Substitutions in a minibinder against RNA polymerase subunit omega

The target was the DNA-directed RNA polymerase subunit omega from Dictyoglomus.

Target sequence: MKEVNIDTLISKIPNKYVLTVVISKRARQLFEELKFLKTIARDPLILAMEEIAQEKIAYGEGDDLED

Starting binder sequence: MSEKDEENKELEKRAIKEFADDMSEPLKDDPELSKEESKRIADLMIELLYELFPEPEEQKLINEFREEMKKIVEEKKQ

Computed backbone of the complex, before any changes:
């Protein structure tokens, strides 16, 4: 974890199961999106974790994304 | 609390497996990912799991997925 502090992630989503699922779900979305930009795999996992740490993906993110 | 702890352990083991399965699909199936990129992503995902799930039973499961990830990366075409 060079760029993201796990303690910060836990502070945002205190349940490890939920945190893990949110990270993987977002990382999968980023995998698909970044392929179109040929910026491939610029660590979609890191990007997902950064979004959680910055509160861009609180658990309700999906509601906003549909717009 | 003890019963809650047992349920949490099972949920955490399930989370590890689901995370590994969820992330292994793009590593395995994405032709745009090179072997080197796939290895870097696999290493990062394993590092994350070790940090989130430090218990010995969880680490044994993560070790199994680490070996599986090595096979997936090795089997990838370049």
């Amino acid at each position: 974890m060079k760029e993201v502090n796990i303690d910060t992630l836990i502070s945002k989503i205190p349940n490890k199961y939920v945190l893990t699922v949110v990270i993987s779900k977002r990382a999968r979305q980023l995998f698909e999106e970044l392929k179109f930009l040929k910026t491939i795999a610029r660590d979609p996992l890191i990007l997902a974790m950064e979004e959680i740490a910055q509160e861009k993906i609180a658990y309700g993110e999906g509601d906003d994304l549909e717009d | 609390m003890s019963e809650k702890d047992e349920e949490n352990k099972e949920l955490e083991k399930r989370a590890i497996k689901e995370f590994a399965d969820d992330m292994s699909e793009p590593l395995k199936d994405d032709p745009e990912l090179s072997k080197e990129e796939s290895k870097r992503i696999a290493d990062l995902m394993i590092e994350l799991l070790y940090e989130l799930f430090p218990e010995p039973e969880e680490q044994k499961l993560i070790n199994e997925f680490r070996e599986e990830m090595k096979k997936i990366v090795e089997e990838k075409k370049q």

All structures and outcomes described here were predicted by computation, and none was measured in an experiment.

Step 1. Per the model, D22F/E32M/L48F probably did not alter affinity for the target. Binder F22 gave up a hydrogen bond to target S24 but lay against S24, K25 and R28, and binder M32 reached target K35. The larger F48 kept target I23 and M49 while exchanging M1 for I6 and L45. The new packing may have offset the losses, and the starting design remained the incumbent.

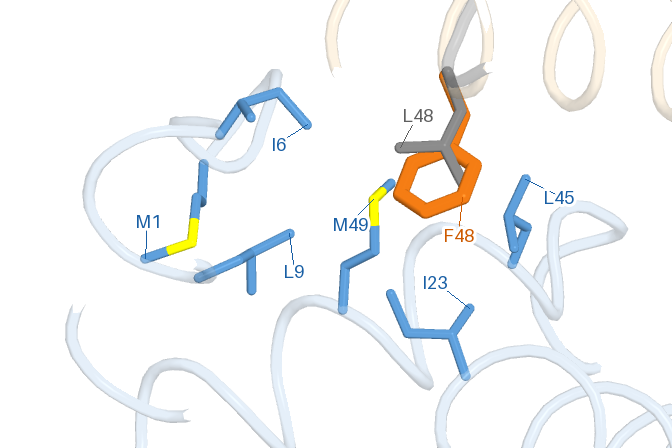
L48F beside target M1, I6, I23, L45 and M49, with the old side chain gray, the new one orange and target residues blue. Only one of the repeated predictions is pictured each time, with dashes for its possible hydrogen bonds; the description keeps to bonds found in a majority of the models.

Step 2. With L11Y/F19L/E47Q, the binder was predicted to bind less tightly than the incumbent. Binder L11 had rested on target Y17, E47 on target M1, and F19 across target T20, I23, S24 and L45. The variant could not be placed reliably. Leucine may have underfilled the space left by the ring, although that substitution was not tested alone.

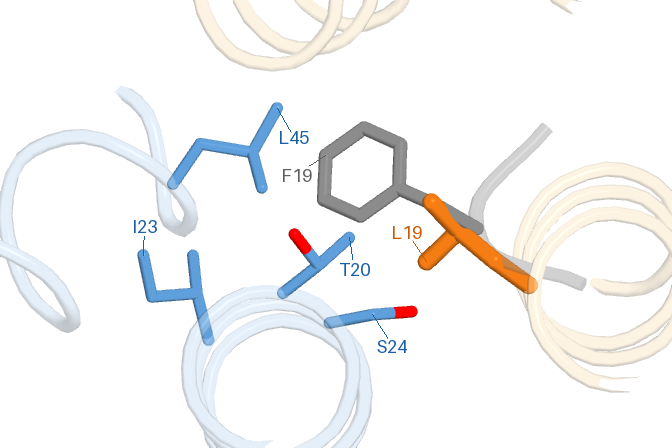
F19L with target T20, I23, S24 and L45.

Step 3. The binder was altered by E18R/L48E/L52Y, and its predicted grip was greatly loosened. Binder E18 had hydrogen-bonded to target Y17, while the two leucines had covered target M1, I10, I23 and M49. No dependable pose emerged. Placing a carboxylate among those nonpolar side chains was a plausible cost, as was the bulk of tyrosine.

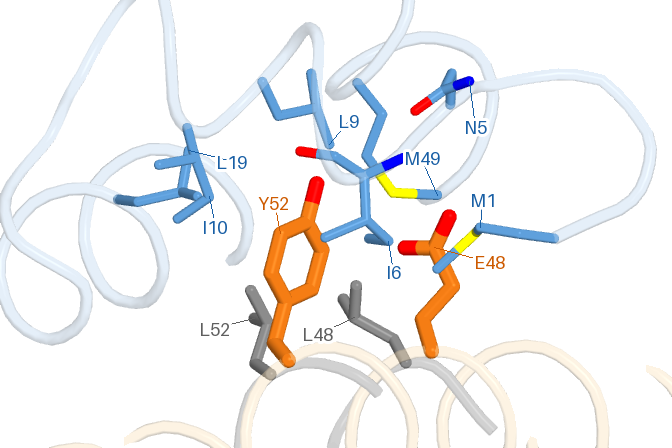
L52Y/L48E laid onto the incumbent's pose, near target M1, I6, I10, L19 and M49.

Step 4. Introduced into the incumbent, D22N/S38A/F53K was neutral for modelled binding and was not kept. Binder N22 preserved the hydrogen bond to target S24, which an amide can make without a charge. K53 only grazed target K16, where the ring had packed, and A38 made no lasting contact. Binder E18 gained a salt bridge to target K25, perhaps in compensation.

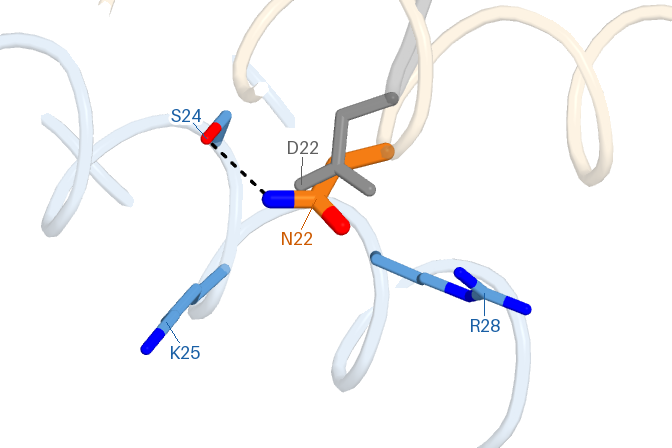
D22N with target S24, K25 and R28.

Step 5. According to the model, M23E/L33F/E47D probably lowered affinity. Binder M23 had lain against target S24, A27 and F31, with loop residue L33 also on F31 and E47 on target M1. The new arrangement was uncertain, but a charge at position 23 or a larger group at 33 could have disturbed the nonpolar packing around that target ring.

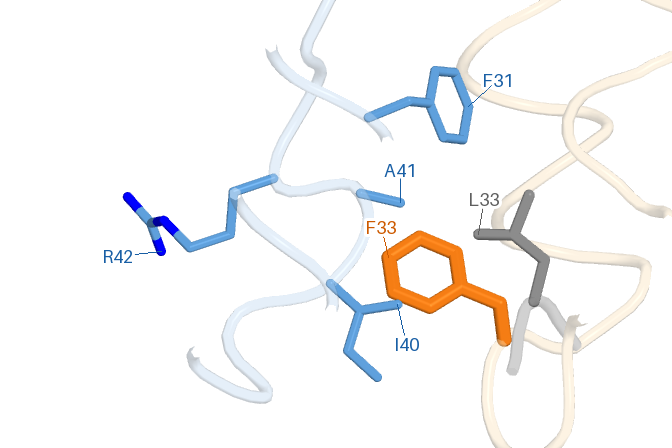
L33F superimposed on the incumbent's pose, with target F31, I40, A41 and R42.

Step 6. With D22N/E47D, the binder appeared in the model to bind about as tightly, and the incumbent stayed. Binder N22 again held target S24, though it lost R28, and the shorter D47 no longer reached target M1. Because E47D was tolerated here, M23E or L33F became the likelier cause of the loss in step 5.

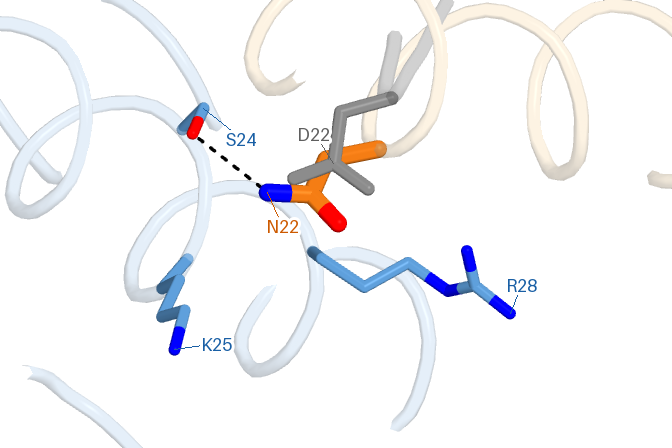
D22N beside target S24, K25 and R28.

Step 7. The substitutions E12R/R40L/E51M left the binder with a much looser computed grip. In the second helix, binder R40 had formed a salt bridge with target D43, and E51 had leaned on target I6. Leucine could not supply that bridge, and R12 may have brought positive charge near target K16. Without a trustworthy pose, both explanations remained conjecture.

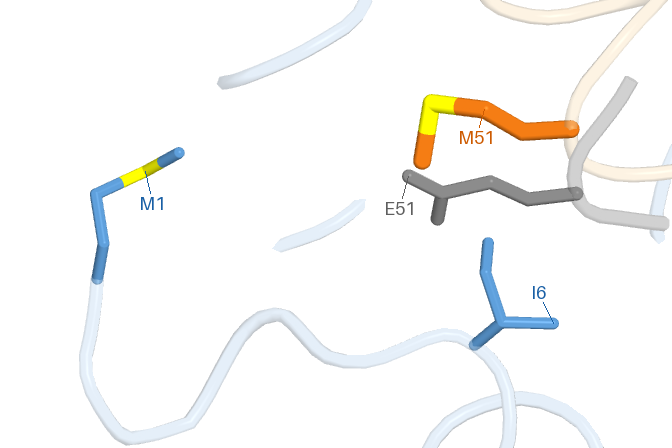
E51M with target M1 and I6.

Step 8. Made in the incumbent, E18M/D22Q/L44K was a neutral change for predicted binding and was set aside. Binder M18 traded a hydrogen bond to target Y17 for packing against V21, and Q22 touched target S24 without bonding to it. Binder K44 lost target M1 and L45, kept I46 and formed a salt bridge with D43. Lysine's hydrocarbon stem and charged tip seemed to suit this mixed patch.

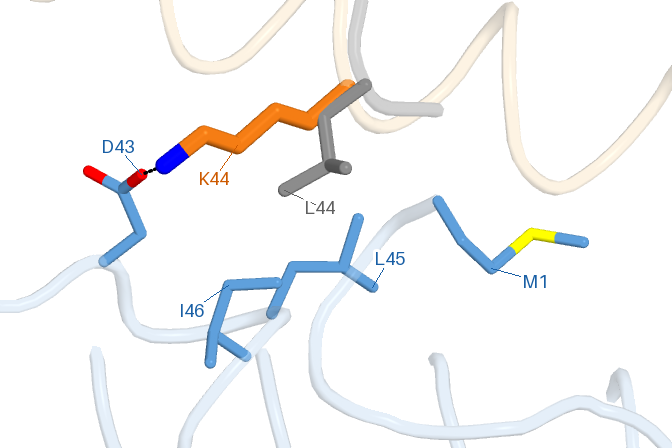
L44K among target M1, D43, L45 and I46.

Step 9. Per the model, E12D/D22W/F53Q probably lowered affinity sharply, and no clear binding pose was found. Binder D22 had engaged target S24 and R28, while F53 and, faintly, E12 had met target K16. Phenylalanine at 22 and lysine at 53 had been tolerated, so tryptophan's extra bulk was one suspect, but the contacts did not settle it.

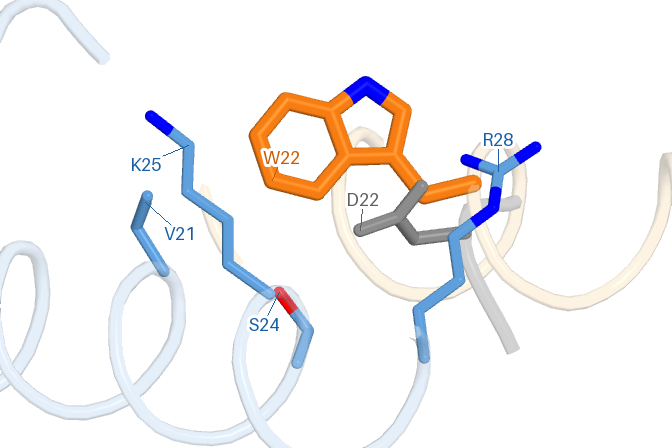
D22W with target V21, S24, K25 and R28.

Step 10. With E12S/E32S/Y50R, the binder was predicted to bind more tightly and became the incumbent. Binder S12 only brushed target Y17, S32 brushed target K35 and R42, and R50 had no stable partner. Elsewhere, binder E18 and D22 both gained salt bridges to target K25, with E18 also reaching target V21 and D22 leaving target R28. The benefit may have been indirect, since the new side chains' own contacts explained little.

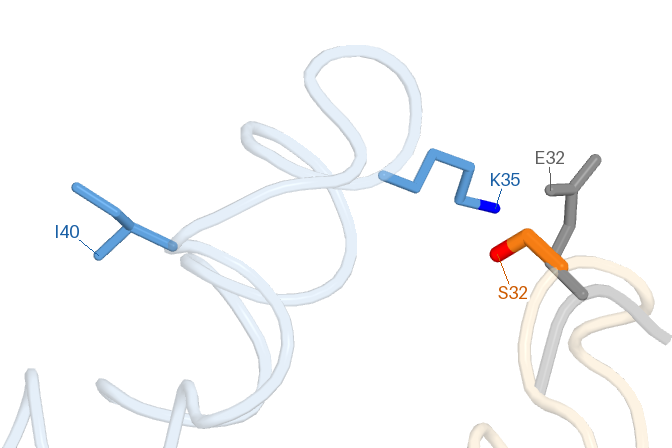
E32S near target K35 and I40.

Step 11. The binder was altered by E18I/P26G/D30T. Its modelled grip was tightened, and all three substitutions were carried forward. Binder I18 surrendered the salt bridge to target K25 but offered target V21 a nonpolar partner. G26 lost most of proline's contact with target R28 and F31, while T30 stayed peripheral. Binder L27 now settled against target F31 and M23 against target S24, possibly because removing proline let the helix adjust.

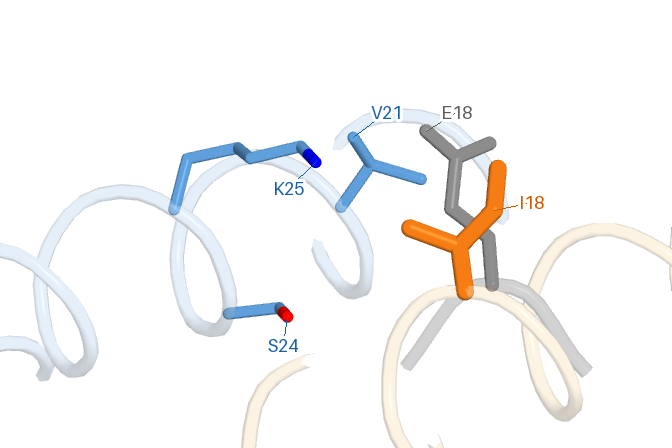
E18I with target V21, S24 and K25.

Step 12. Introduced into this incumbent, L11M/A15I/L49Y was a large setback for predicted binding. Binder L11 and A15 had sat on target Y17, with A15 also against target T20 and L49 just within its reach. The variant had no reliable placement. Alanine probably fitted a close approach between helices that branched isoleucine would crowd, though the other substitutions could have contributed.

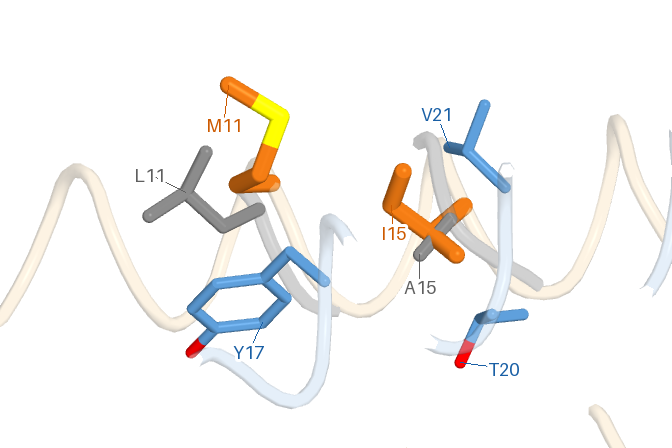
A15I/L11M with target Y17, T20 and V21.

Step 13. The model indicated that L11I/L27A/L44Y probably reduced affinity by a wide margin. Binder I11 still met target Y17, but A27 no longer reached target F31, and binder A15 came away from target T20. Y44 added target L45 and M49 to the existing I46 contact. That broader packing apparently failed to repay the losses, or itself displaced the first helix.

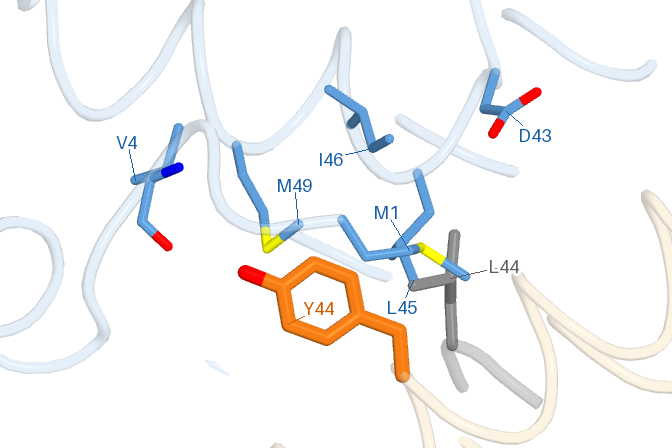
L44Y among target M1, D43, L45, I46 and M49.

Step 14. With M45Y/L48F/F53L, the binder was expected to bind less tightly. Binder Y45 retained target F31 and L45, F48 spread onto target I6 and L45, and L53 lost target T20. Meanwhile binder M23 left target F31, and L52 lost its backbone hydrogen bond to target K16. Two new rings on neighboring helical turns may have crowded the interface, since L48F had been tolerated in step 1.

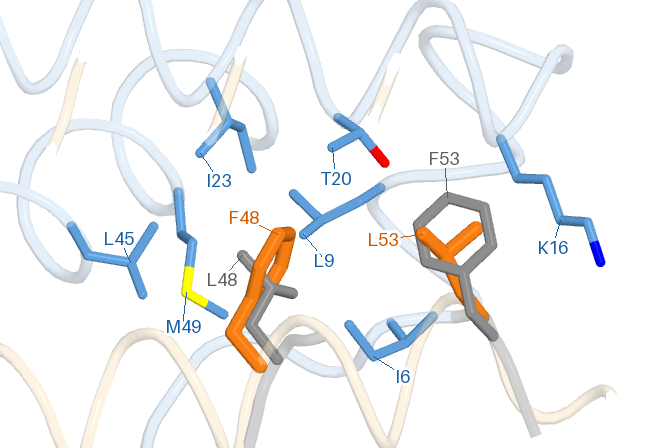
L48F/F53L with target I6, K16, T20, I23, L45 and M49.

Step 15. The binder received N8I/L44Q, and its computed grip stayed about as it was. Binder position 8 only skimmed target Y17 with either side chain. Q44 kept target I46 and added a hydrogen bond to D43, echoing the lysine of step 8 and suggesting room for a polar tip. The incumbent was retained.

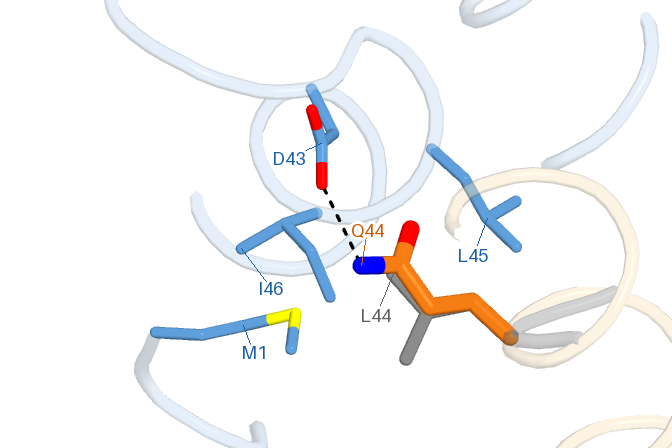
L44Q with target M1, D43, L45 and I46.

Step 16. Added to the incumbent, D22N/E37Q was an improvement for predicted binding and was adopted. Binder N22 lost the salt bridge to target K25 but hydrogen-bonded to both S24 and R28. Q37 bonded to the backbone of target I40, which glutamate had scarcely touched, plausibly because an amide can donate a hydrogen bond. The neutral results with D22N in steps 4 and 6 pointed toward E37Q, but the background had changed, so neither could take sole credit.

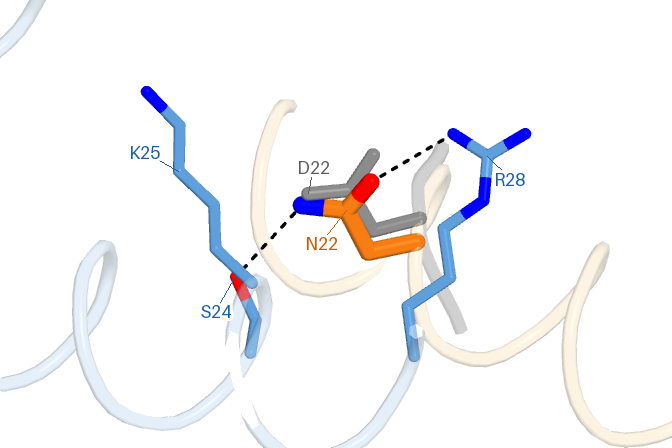
D22N alongside target S24, K25 and R28.

Step 17. Per the model, E7R/K39R/F53L probably boosted affinity, and this variant became the incumbent. Binder R7 made glancing contact with target L65, and R39 had no steady partner. L53 kept target K16 and Y17 but released T20, which binder L52 took up, while L48 gained target L45. Hydrogen bonds to target R28 and K16 were lost. Better nonpolar fit was possible, but the contacts gave no clear explanation.

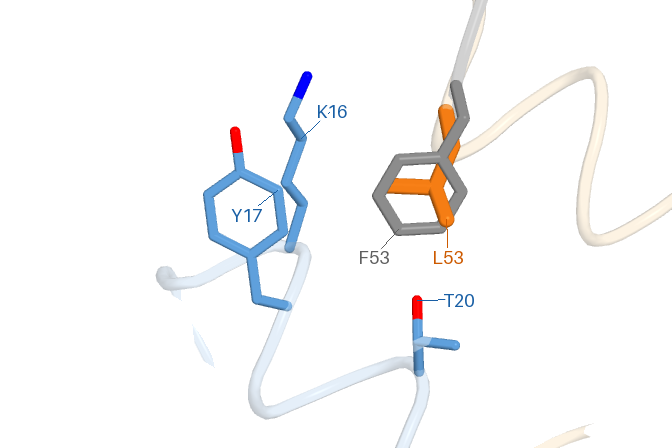
F53L with target K16, Y17 and T20.

Step 18. With N22R/M23S/G26Y, the binder appeared in the model to bind far less tightly. Binder R22 made hydrogen bonds to target S24 and the V21 backbone, plus a salt bridge to D64. However, S23 lost methionine's hold on target S24, A27 and F31, and as Y26 met that ring, binder L27 and L33 left it. The lost nonpolar packing seemed to outweigh the added polar bonds.

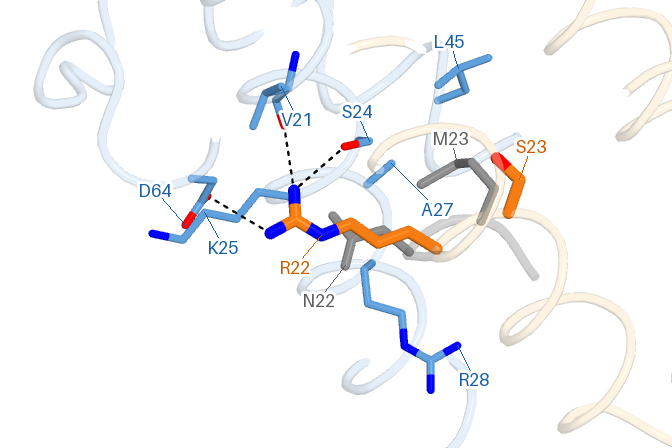
N22R/M23S with target V21, S24, K25, A27, R28 and D64.

Step 19. The binder was altered by G26I/Q37Y, which loosened its predicted grip. Binder I26 lay against target R28 and F31, but L27 and T30 lost that ring, and M23 lost target A27. Y37 rested on target I40 without glutamine's backbone hydrogen bond. As in step 18, bulk at position 26 may have displaced useful neighbors, and the incumbent stood.

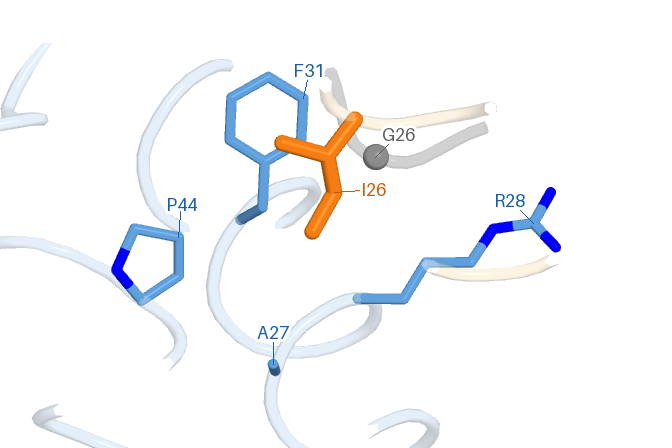
G26I with target A27, R28, F31 and P44.

The best design was the incumbent from step 17, carrying E7R/E12S/E18I/D22N/P26G/D30T/E32S/E37Q/K39R/Y50R/F53L. It was predicted to bind far better than the starting design, through a confidently modelled interface.

Final binder sequence: MSEKDERNKELSKRAIKIFADNMSEGLKDTPSLSKEQSRRIADLMIELLRELLPEPEEQKLINEFREEMKKIVEEKKQ

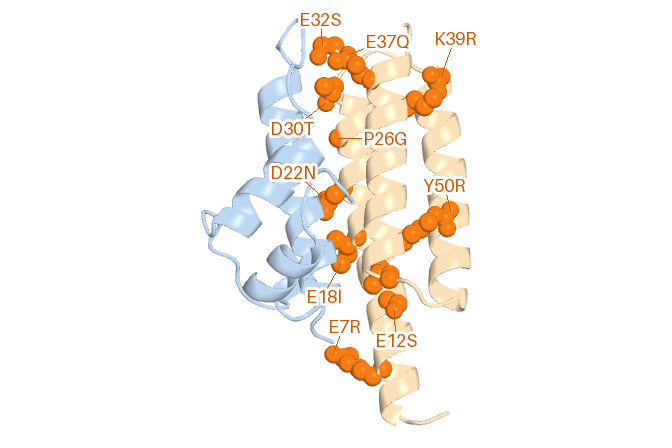
The whole final complex, with the target pale blue, the binder pale orange and side chains that differ from the start as orange spheres.

The predictions favored a first binder helix with a closely fitted nonpolar face: L11 and a small A15 at target Y17, I18 at target V21, and F19 at target T20 and S24. They also favored surrounding target F31 with binder M23, L27, L33 and M45, and covering target M1, I23, L45 and M49 with a nonpolar residue at binder position 48. Leucines at binder positions 52 and 53 suited the patch formed by target K16, Y17 and T20. Among polar groups, the preferred design used amides, with N22 bonded to target S24 and Q37 to the backbone of target I40. Binder position 44 accepted leucine, lysine or glutamine.

The predictions disfavored combinations that put a charge at binder position 23 or 48, shortened F19, M23 or L27, enlarged A15, replaced R40, or added bulky groups at 26, 44 or 45. Since substitutions always came in groups, these assignments were inferences. In the modelled complexes, extra contacts from a larger side chain did not pay when the existing packing around target F31 was lost.